Editing an antibody Fv against a Cupriavidus ParE-like toxin

The target is the ParE-like toxin of a toxin/antitoxin system from Cupriavidus.

Target sequence: MKLLWTPQALKQRIAIRSFIAQHDPIAAVRMERRLNEAAARLLHFPELGTASRCTGAREYVAHEHYRLIYEFNEGVIWIIGIAHTSRRSL

Starting Fv, with heavy (HC) and light (LC) chains each numbered sequentially: VH: EVQLVESGGGLVQPGGSLRLSCAASGFTSPEDIMHWVRQAPGKGLEWVAYIIPLIAFISYADSVKGRFTISADTSKNTAYLQMNSLRAEDTAVYYCARTVVPDDDDEKAEKRLDFHYWGQGTLVTVSS VL: DIQMTQSPSSLSASVGDRVTITCRASQSIGNKLAWYQQKPGKAPKLLIYSASTLQSGVPSRFSGSRSGTDFTLTISSLQPEDFATYYCQQYGNNVLTFGQGTKVEIK

Modelled complex:
């Protein structure tokens, strides 16, 4: 079982933690910890994320504000993006 | 117990360069924030820079921007300060320090950037 | 940058006195302030963080408080080992700053 990040997903990850760190470096460290833990859970349970009807990708809630967008095929997990939950505020 | 040990201080001419190291021993978290703080002889404390290696985030004091570079090697539990274009006003004892990030998972923990652990300091003298 | 104006720059007091040191921030920083003690030739030591939280191992005679942008370190009964210079440090943003320091001399 392998988990990999696309260049786009890595850019998103860096942007998120840089934005958070401008206000609270401790919160940025904790977000990075949460994303690492989410990736580790997907390595053990690759089907935890909810399948998308439109794209065939899966979404896994890693944090109250962020979901991992990923694909799982033949023992390989690709994190293809990170989505913000701003549309579901409430 | 965490111990921080600075090295690399010495005498250098104006315009010269030095590289400081801060090695940590004892239990540390790879998530800790690494700082440099300096104190000119007989003067107060001045924060210089920090690095958050986990997220590749760096902040500098205006007085050193463009001349100093902070870096870290987390595999060696070591922070570095590359000091270029040194001036007489850079003469100081340079301390390394760490901000401890609590290991609890409380996402609501308040921001802290206080200096929990300090090294003993290393003297940098910039003079002709 | 957030400027920290610390006062007084020095004071003399007797053992047993109540000592008060103040810092004023140039803008709101909430409770994001720490106090340090530094003895000659030594590294600073953290006393208080988050304006009023006493660091582990620090004697209970030390306390901190905040009123708006004004912060106070109090030593309730000065001891001979409290001869030192004290600094406040703000962390309200990512560019950290110290007060100028207060030298406490024991008479």
């Amino acid at each position: 079982m392998k988990l990999l990040w696309t260049p786009q997903a890595l850019k998103q990850r860096i942007a998120i933690r840089s934005f958070i760190a401008q206000h609270d470096p401790i919160a940025a460290v904790r977000m990075e910890r949460r994303l690492n833990e989410a990736a580790a859970r997907l390595l053990h349970f690759p089907e935890l994320g909810t399948a998308s009807r439109c794209t065939g990708a899966r979404e896994y809630v890693a944090h109250e504000h962020y979901r991992l967008i990923y694909e799982f095929n033949e023992g390989v997990i690709w994190i293809i993006g990170i989505a913000h939950t701003s549309r579901r505020s409430l | 117990e965490v111990q921080l040990v600075e090295s690399g201080g010495g005498l250098v001419q104006p315009g010269g360069s030095l590289r400081l190291s801060c090695a940590a021993s004892g239990f540390t978290s790879p998530e800790d924030i690494m700082h440099w703080v300096r104190q000119a002889p007989g003067k107060g404390l001045e924060w210089v820079a920090y690095i958050i290696p986990l997220i590749a985030f760096i902040s500098y004091a205006d007085s050193v921007k463009g001349r100093f570079t902070i870096s870290a090697d987390t595999s060696k539990n070591t922070a570095y300060l590359q000091m270029n274009s040194l001036r007489a006003e850079d003469t100081a004892v340079y301390y390394c320090a760490r901000t401890v990030v609590p290991d609890d998972d409380d996402e609501k923990a308040e921001k802290r950037l206080d200096f929990h652990y300090w090294g003993q300091g290393t003297l940098v003298t910039v003079s002709s | 940058d957030i400027q920290m104006t610390q006062s007084p720059s020095s004071l003399s007091a007797s053992v047993g006195d109540r000592v008060t040191i103040t810092c004023r921030a140039s803008q709101s920083i909430g409770n994001k302030l720490a106090w340090y003690q530094q003895k000659p030739g030594k590294a600073p030591k953290l006393l208080i963080y988050s304006a009023s939280t006493l660091q582990s191992g620090v004697p209970s005679r030390f306390s901190g408080s905040r009123s708006g942008t004004d912060f106070t370190l109090t030593i309730s009964s000065l001891q001979p080992e409290d001869f030192a210079t004290y600094y406040c440090q703000q962390y309200g943003n990512n560019v950290l700053t110290f007060g100028q320091g207060t030298k406490v001399e024991i008479k």

All structures and outcomes here are computed predictions, and none comes from an assay.

1. With HC T28I in place, predicted binding stays level. Neither threonine nor isoleucine makes a lasting contact with the target from this CDR-H1 position, so the added hydrophobic surface seems to have nothing to cover. A hydrogen bond appears elsewhere, between HC E107 and target H63, without apparent benefit. The starting design remains the best design so far.

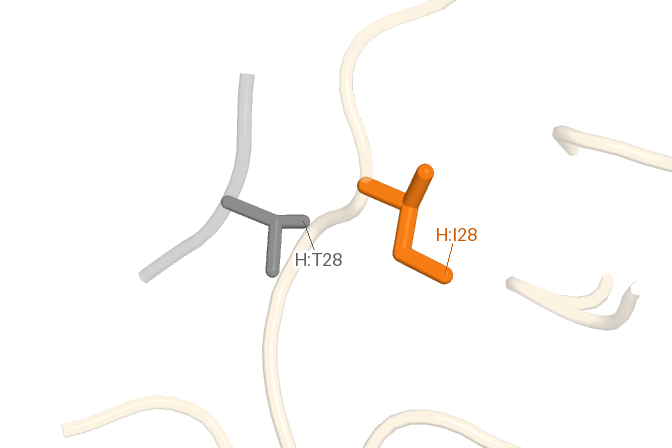
HC T28I, with the old binder laid onto the new pose and no target residue near enough to draw; close-ups show old side chains in gray, new ones in orange and target residues in blue. Only one of the repeated predictions is pictured each time, with dashes for its possible hydrogen bonds; some don't hold up in repeat predictions, and the text doesn't count them.

2. The predicted effect of HC A109P/K111N on affinity is beneficial. In CDR-H3, HC A109 only grazes target R30, whereas proline rests against it. HC K111 lies against target D24, and the asparagine replacing it hydrogen-bonds to D24 and touches target I26. Proline may steady the loop while the short amide finds a polar partner, but this candidate cannot divide the credit. Both edits are carried forward.

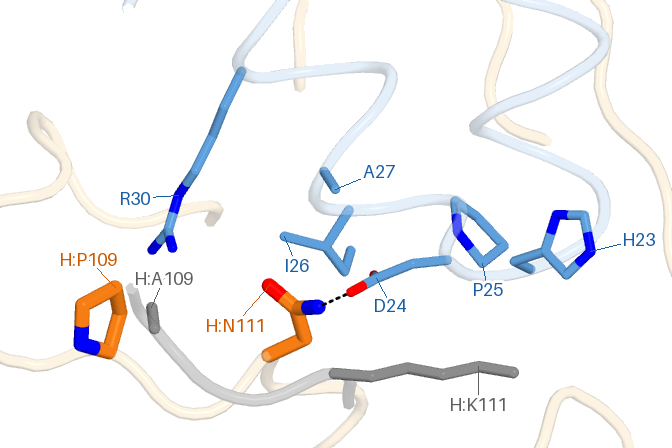
HC A109P/K111N, with target H23, D24, P25, I26, A27 and R30.

3. The HC R112F candidate's modelled affinity seems about the same as that of the best design so far. Arginine and phenylalanine alike only brush target I26. This CDR-H3 position probably sits too far toward the rim for a charge or a ring to matter much. The edit is not kept.

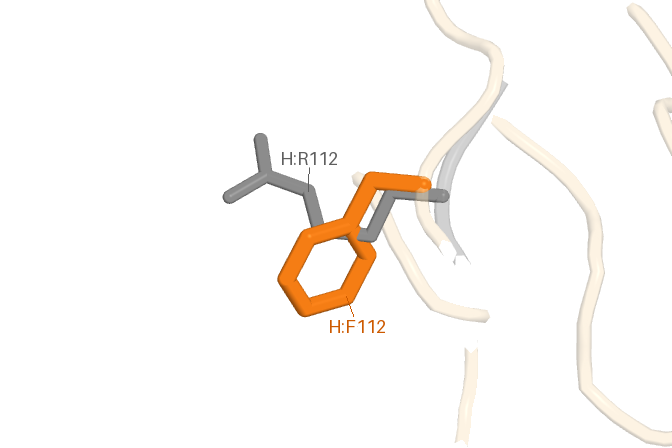
HC R112F, with no target residue near enough to draw.

4. With HC I55Y/D105Y, the binder's predicted hold on the target loosens sharply. Beforehand, HC I55 in CDR-H2 nestles among target R17, A28, V29 and E32, while HC D105 in CDR-H3 has no persistent partner. The candidate cannot be placed reliably on the target, so there are no new contacts to interpret. Tyrosine may be too bulky for the isoleucine's site, though either edit could be responsible. Both are dropped.

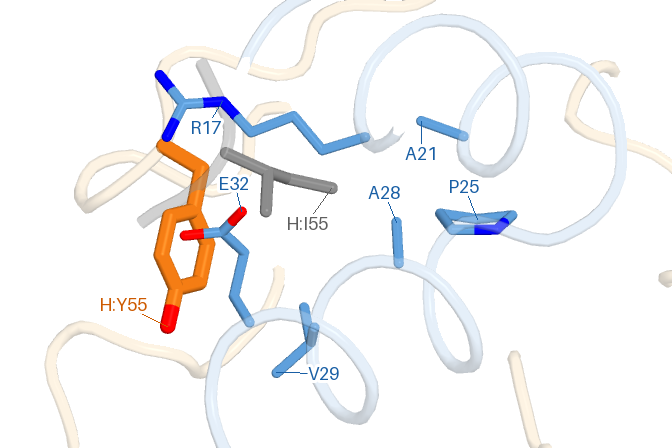
HC I55Y, with target R17, A21, P25, A28, V29 and E32.

5. The computed outcome of HC I55F/P109L is a loss of binding. HC F55 meets the same target residues as isoleucine: R17, A28, V29 and E32. HC L109 trades proline's packing against target R30 for a backbone hydrogen bond. Nearby contacts shift, with target P25 leaving HC F57 and LC N94 for HC Y50 and HC L113. A poorer fit of the ring or a more flexible CDR-H3 could explain the loss. Neither edit is kept.

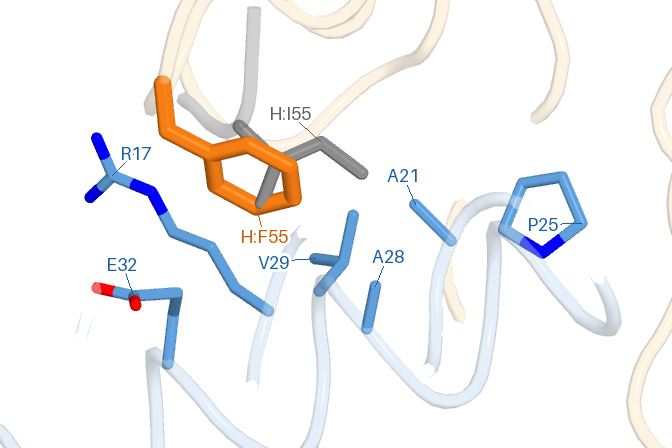
HC I55F, with target R17, A21, P25, A28, V29 and E32.

6. The HC E31K/P102A candidate's affinity is expected to sink below that of the best design so far. HC E31 in CDR-H1 forms a salt bridge with target R33. Lysine still lies against target V29 and R33, but now sets a positive charge beside the arginine. In CDR-H3, HC A102 lacks the backbone hydrogen bond to target R33 seen with proline and only skims target R30. Repulsion and the lost bonds are all plausible causes, and both edits are dropped.

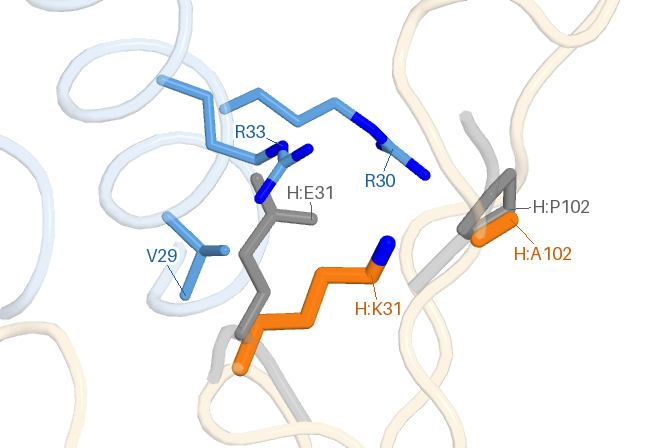
HC E31K/P102A, with target V29, R30 and R33.

7. With HC E31D/Y50F in place, modelled binding stays level. The shorter acid at HC 31 preserves the salt bridge to target R33 and the packing with V29 and R33. In CDR-H2, HC F50 gives up tyrosine's faint contact with target P25. Elsewhere, HC N111 touches target D24 instead of hydrogen-bonding to it, and LC N94 gains a hydrogen bond to the backbone of target A21. These conservative edits appear tolerated, but are not carried forward.

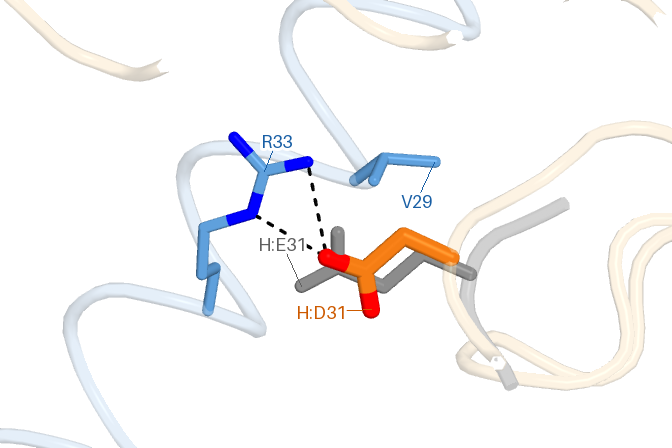
HC E31D, with target V29 and R33.

8. No effect on affinity is expected from HC Y50F alone. Tyrosine scarcely reaches target P25, and phenylalanine has no stable target contact. With the edit isolated, the hydroxyl appears to contribute little. The best design so far keeps HC Y50.

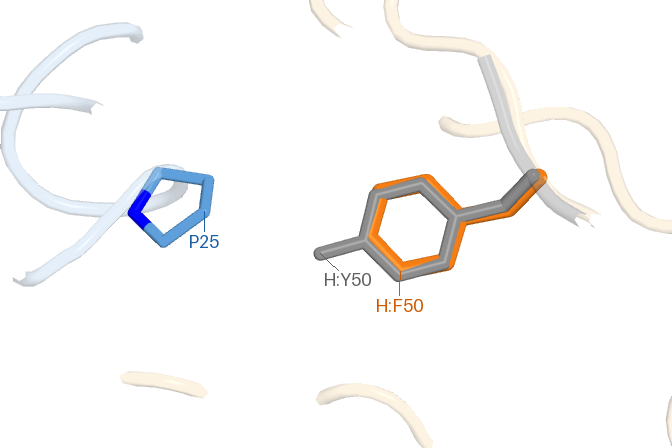
HC Y50F, with target P25.

9. The HC L54F/A56D candidate's predicted affinity is higher than that of the best design so far. In CDR-H2, HC L54 covers target V29 and E32, and phenylalanine extends that coverage to R33. A broad ring may suit this helical surface, which offers a valine and the aliphatic stems of charged side chains. HC D56 just reaches target R17, where alanine had no regular contact. HC F57 also shifts from target P25 to Q22, and HC P102 engages target R30. The contacts point toward the ring as the cause, without isolating it. Both edits are carried forward.

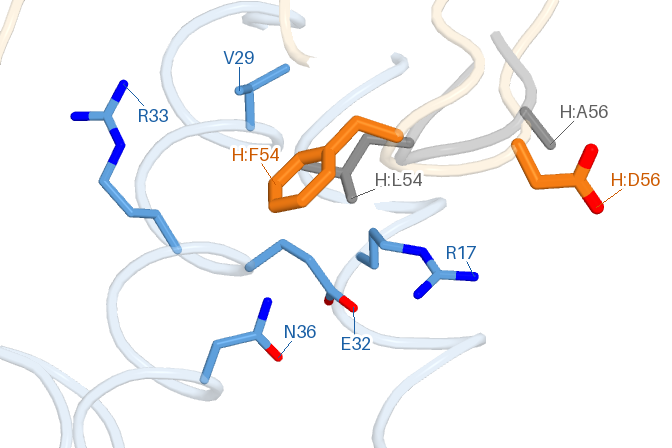
HC L54F/A56D, with target R17, V29, E32, R33 and N36.

10. With HC F57Y/N111L, the binder's computed hold on the target loosens. HC Y57 in CDR-H2 keeps phenylalanine's contact with target A21 but loses Q22. HC L111 still sits against target D24 and I26, yet its side chain cannot make asparagine's hydrogen bonds to target D24 and R30. Packing also lapses between HC I33 and target I26, and between HC I52 and target V29. The missing hydrogen bonds are a likely cost, though the tyrosine may matter too. Neither edit is kept.

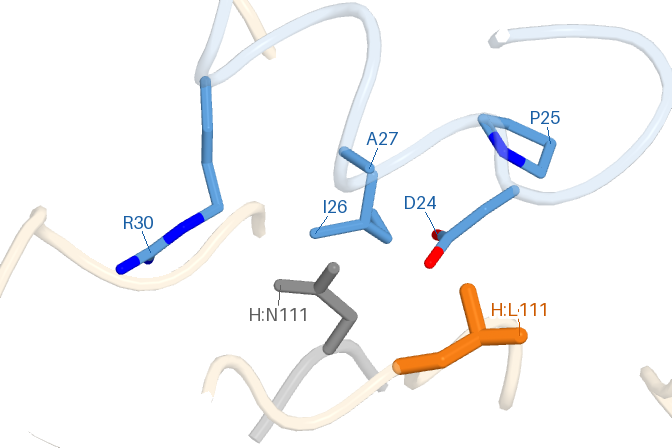
HC N111L, with target D24, P25, I26, A27 and R30.

11. The predicted outcome of HC E31W/L113Y is no real change in binding. HC W31 lies across target V29 and R33 but forfeits glutamate's salt bridge. In CDR-H3, HC L113 touches only target P25, whereas tyrosine also reaches I26 and hydrogen-bonds to target D24 and the I26 backbone. Meanwhile, HC I52 and HC V101 both lose touch with target V29. Gains and losses may cancel, and the pair is not carried forward.

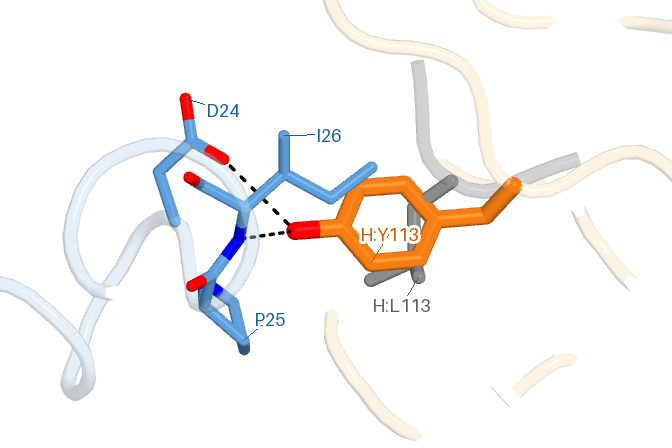
HC L113Y, with target D24, P25 and I26.

12. The HC F54L candidate's affinity is predicted to sink below that of the best design so far. Phenylalanine spans target V29, E32 and R33, while the restored leucine reaches only E32. Farther off, HC I33 parts from target I26, and HC P102 and HC P109 stop packing against target R30. Because HC D56 stays in place, this reversion isolates the value of the ring, which may also help seat the neighbouring loops. HC F54 stays.

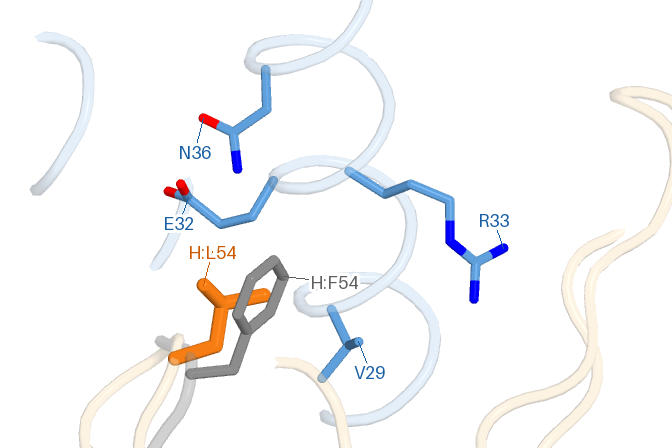
HC F54L, with target V29, E32, R33 and N36.

13. With LC N94S in place, predicted binding rises. In CDR-L3, asparagine rests against target Q22 and hydrogen-bonds to its backbone and side chain. Serine keeps the packing and the bond to the backbone, and replaces the bond to the side chain with one directly between the two main chains. The smaller residue probably lets the loop settle more snugly near the end of the target helix. HC P102 loses its backbone hydrogen bond to target R30, but the balance is favorable and the edit is carried forward.

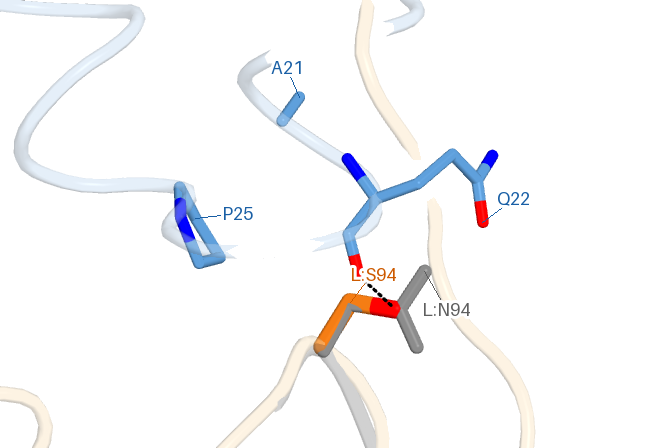
LC N94S, with target A21, Q22 and P25.

14. The modelled effect of HC N111L alone on affinity is strongly detrimental. Asparagine hydrogen-bonds to target D24 and R30 and fits against D24 and I26. Leucine offers only nonpolar contact with target I26 and A27. The two side chains are broadly similar in shape, so the loss probably reflects leaving the charged target groups without this polar partner. HC N111 stays.

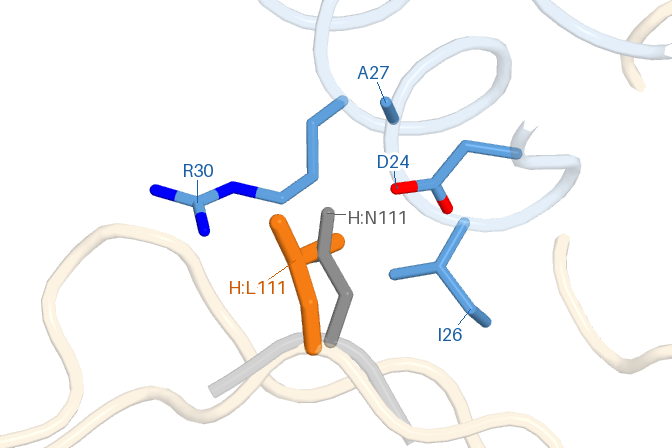
HC N111L, with target D24, I26, A27 and R30.

15. The HC D103Y/LC Q55Y candidate's computed affinity is lower than that of the best design so far. In CDR-H3, tyrosine turns a glancing contact between HC D103 and target R33 into real packing. Its neighbour HC D104 no longer lies against R33, but also escapes the like charge of target E37. LC 55, in CDR-L2, has no lasting target contact before or after. These contacts do not clearly explain the loss. Both edits are dropped.

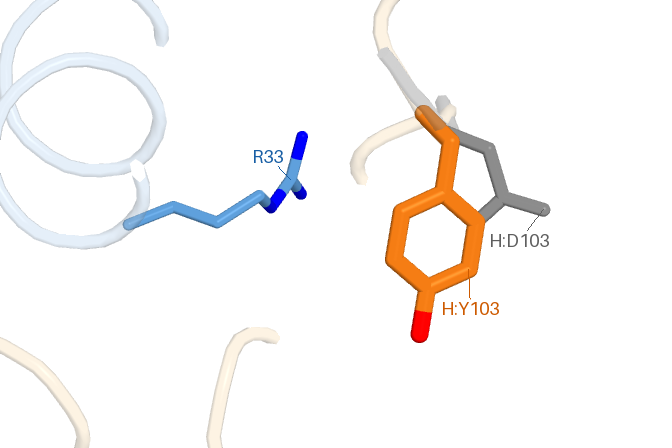
HC D103Y, with target R33.

16. With HC F54E/F57I, the binder's predicted hold on the target loosens greatly. Glutamate at HC 54 keeps none of the ring's contacts with target V29, E32 and R33, and its charge may be unwelcome near E32. HC I57 still touches target A21 but no longer Q22. New packing between HC Y50 and target P25 does not compensate. Stripping aromatic surface from CDR-H2 is the likely cause, although each edit's share is unknown. Neither is kept.

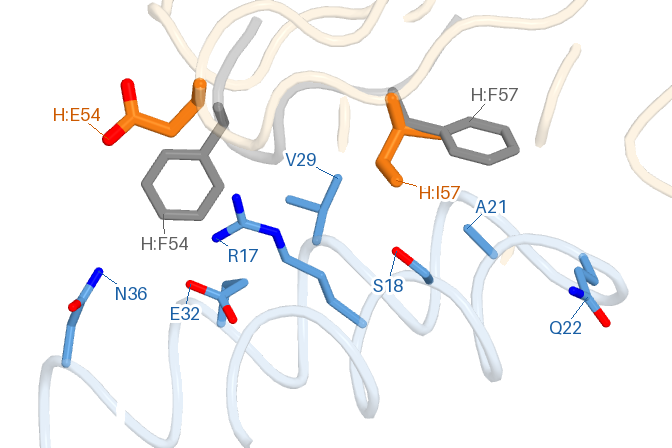
HC F54E/F57I, with target R17, S18, A21, Q22, V29, E32 and N36.

17. The expected outcome of HC F54Y/D56S is no real change in binding. Tyrosine covers target V29, E32 and R33 as phenylalanine does, and adds a hydrogen bond to target N36. HC S56 loses aspartate's marginal contact with target R17. Either ring seems to serve at HC 54, though a small gain from one edit could mask a small loss from the other. The pair is not carried forward.

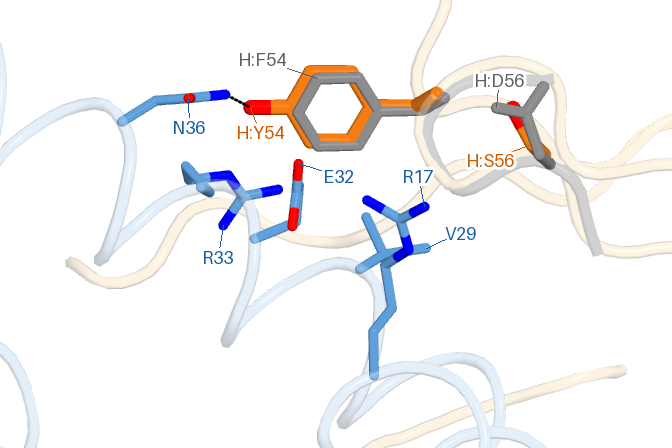
HC F54Y/D56S, with target R17, V29, E32, R33 and N36.

The best design overall is candidate 13, which carries HC L54F/A56D/A109P/K111N and LC N94S. It is predicted to bind far better than the starting design, and its modelled interface is of moderate confidence.

Final sequence: VH: EVQLVESGGGLVQPGGSLRLSCAASGFTSPEDIMHWVRQAPGKGLEWVAYIIPFIDFISYADSVKGRFTISADTSKNTAYLQMNSLRAEDTAVYYCARTVVPDDDDEKPENRLDFHYWGQGTLVTVSS VL: DIQMTQSPSSLSASVGDRVTITCRASQSIGNKLAWYQQKPGKAPKLLIYSASTLQSGVPSRFSGSRSGTDFTLTISSLQPEDFATYYCQQYGNSVLTFGQGTKVEIK

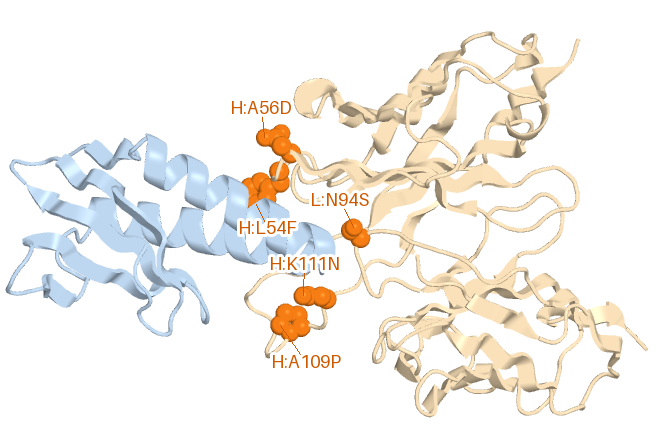
The whole final complex, with the target in pale blue, the binder in pale orange and the side chains that differ from the start as orange spheres.

Against this target, the predictions favor a binder that covers the mostly helical stretch from target R17 to R33 with hydrophobic side chains and a few well-placed polar groups. CDR-H2 supplies much of the packing. HC 54 does best with an aromatic ring over target V29, E32 and R33, either phenylalanine or, apparently, tyrosine. Isoleucine at HC 55 fits among target R17, A28, V29 and E32, and phenylalanine at HC 57 covers target A21 and Q22. Candidates replacing either fare worse, though always alongside another edit. HC I33, I52, V101 and L113 complete the cover over target P25, I26 and V29.

Among the polar contacts, the predictions most clearly favor asparagine at HC 111, bridging target D24 and R30, and a small serine at LC 94, against the backbone of target Q22. Proline at HC 109 beside target R30 and an acid at HC 31 facing target R33 also appear suitable. The evidence for those comes only from paired edits, and tryptophan at HC 31 is tolerated together with HC L113Y.

The predictions argue against leucine at HC 111 or HC 54. Less directly, they also argue against an acid at HC 54, a bulky ring at HC 55 and a positive charge at HC 31. The edits tried at HC 28, 50 and 112, which make little or no contact with the target, bring no predicted gain.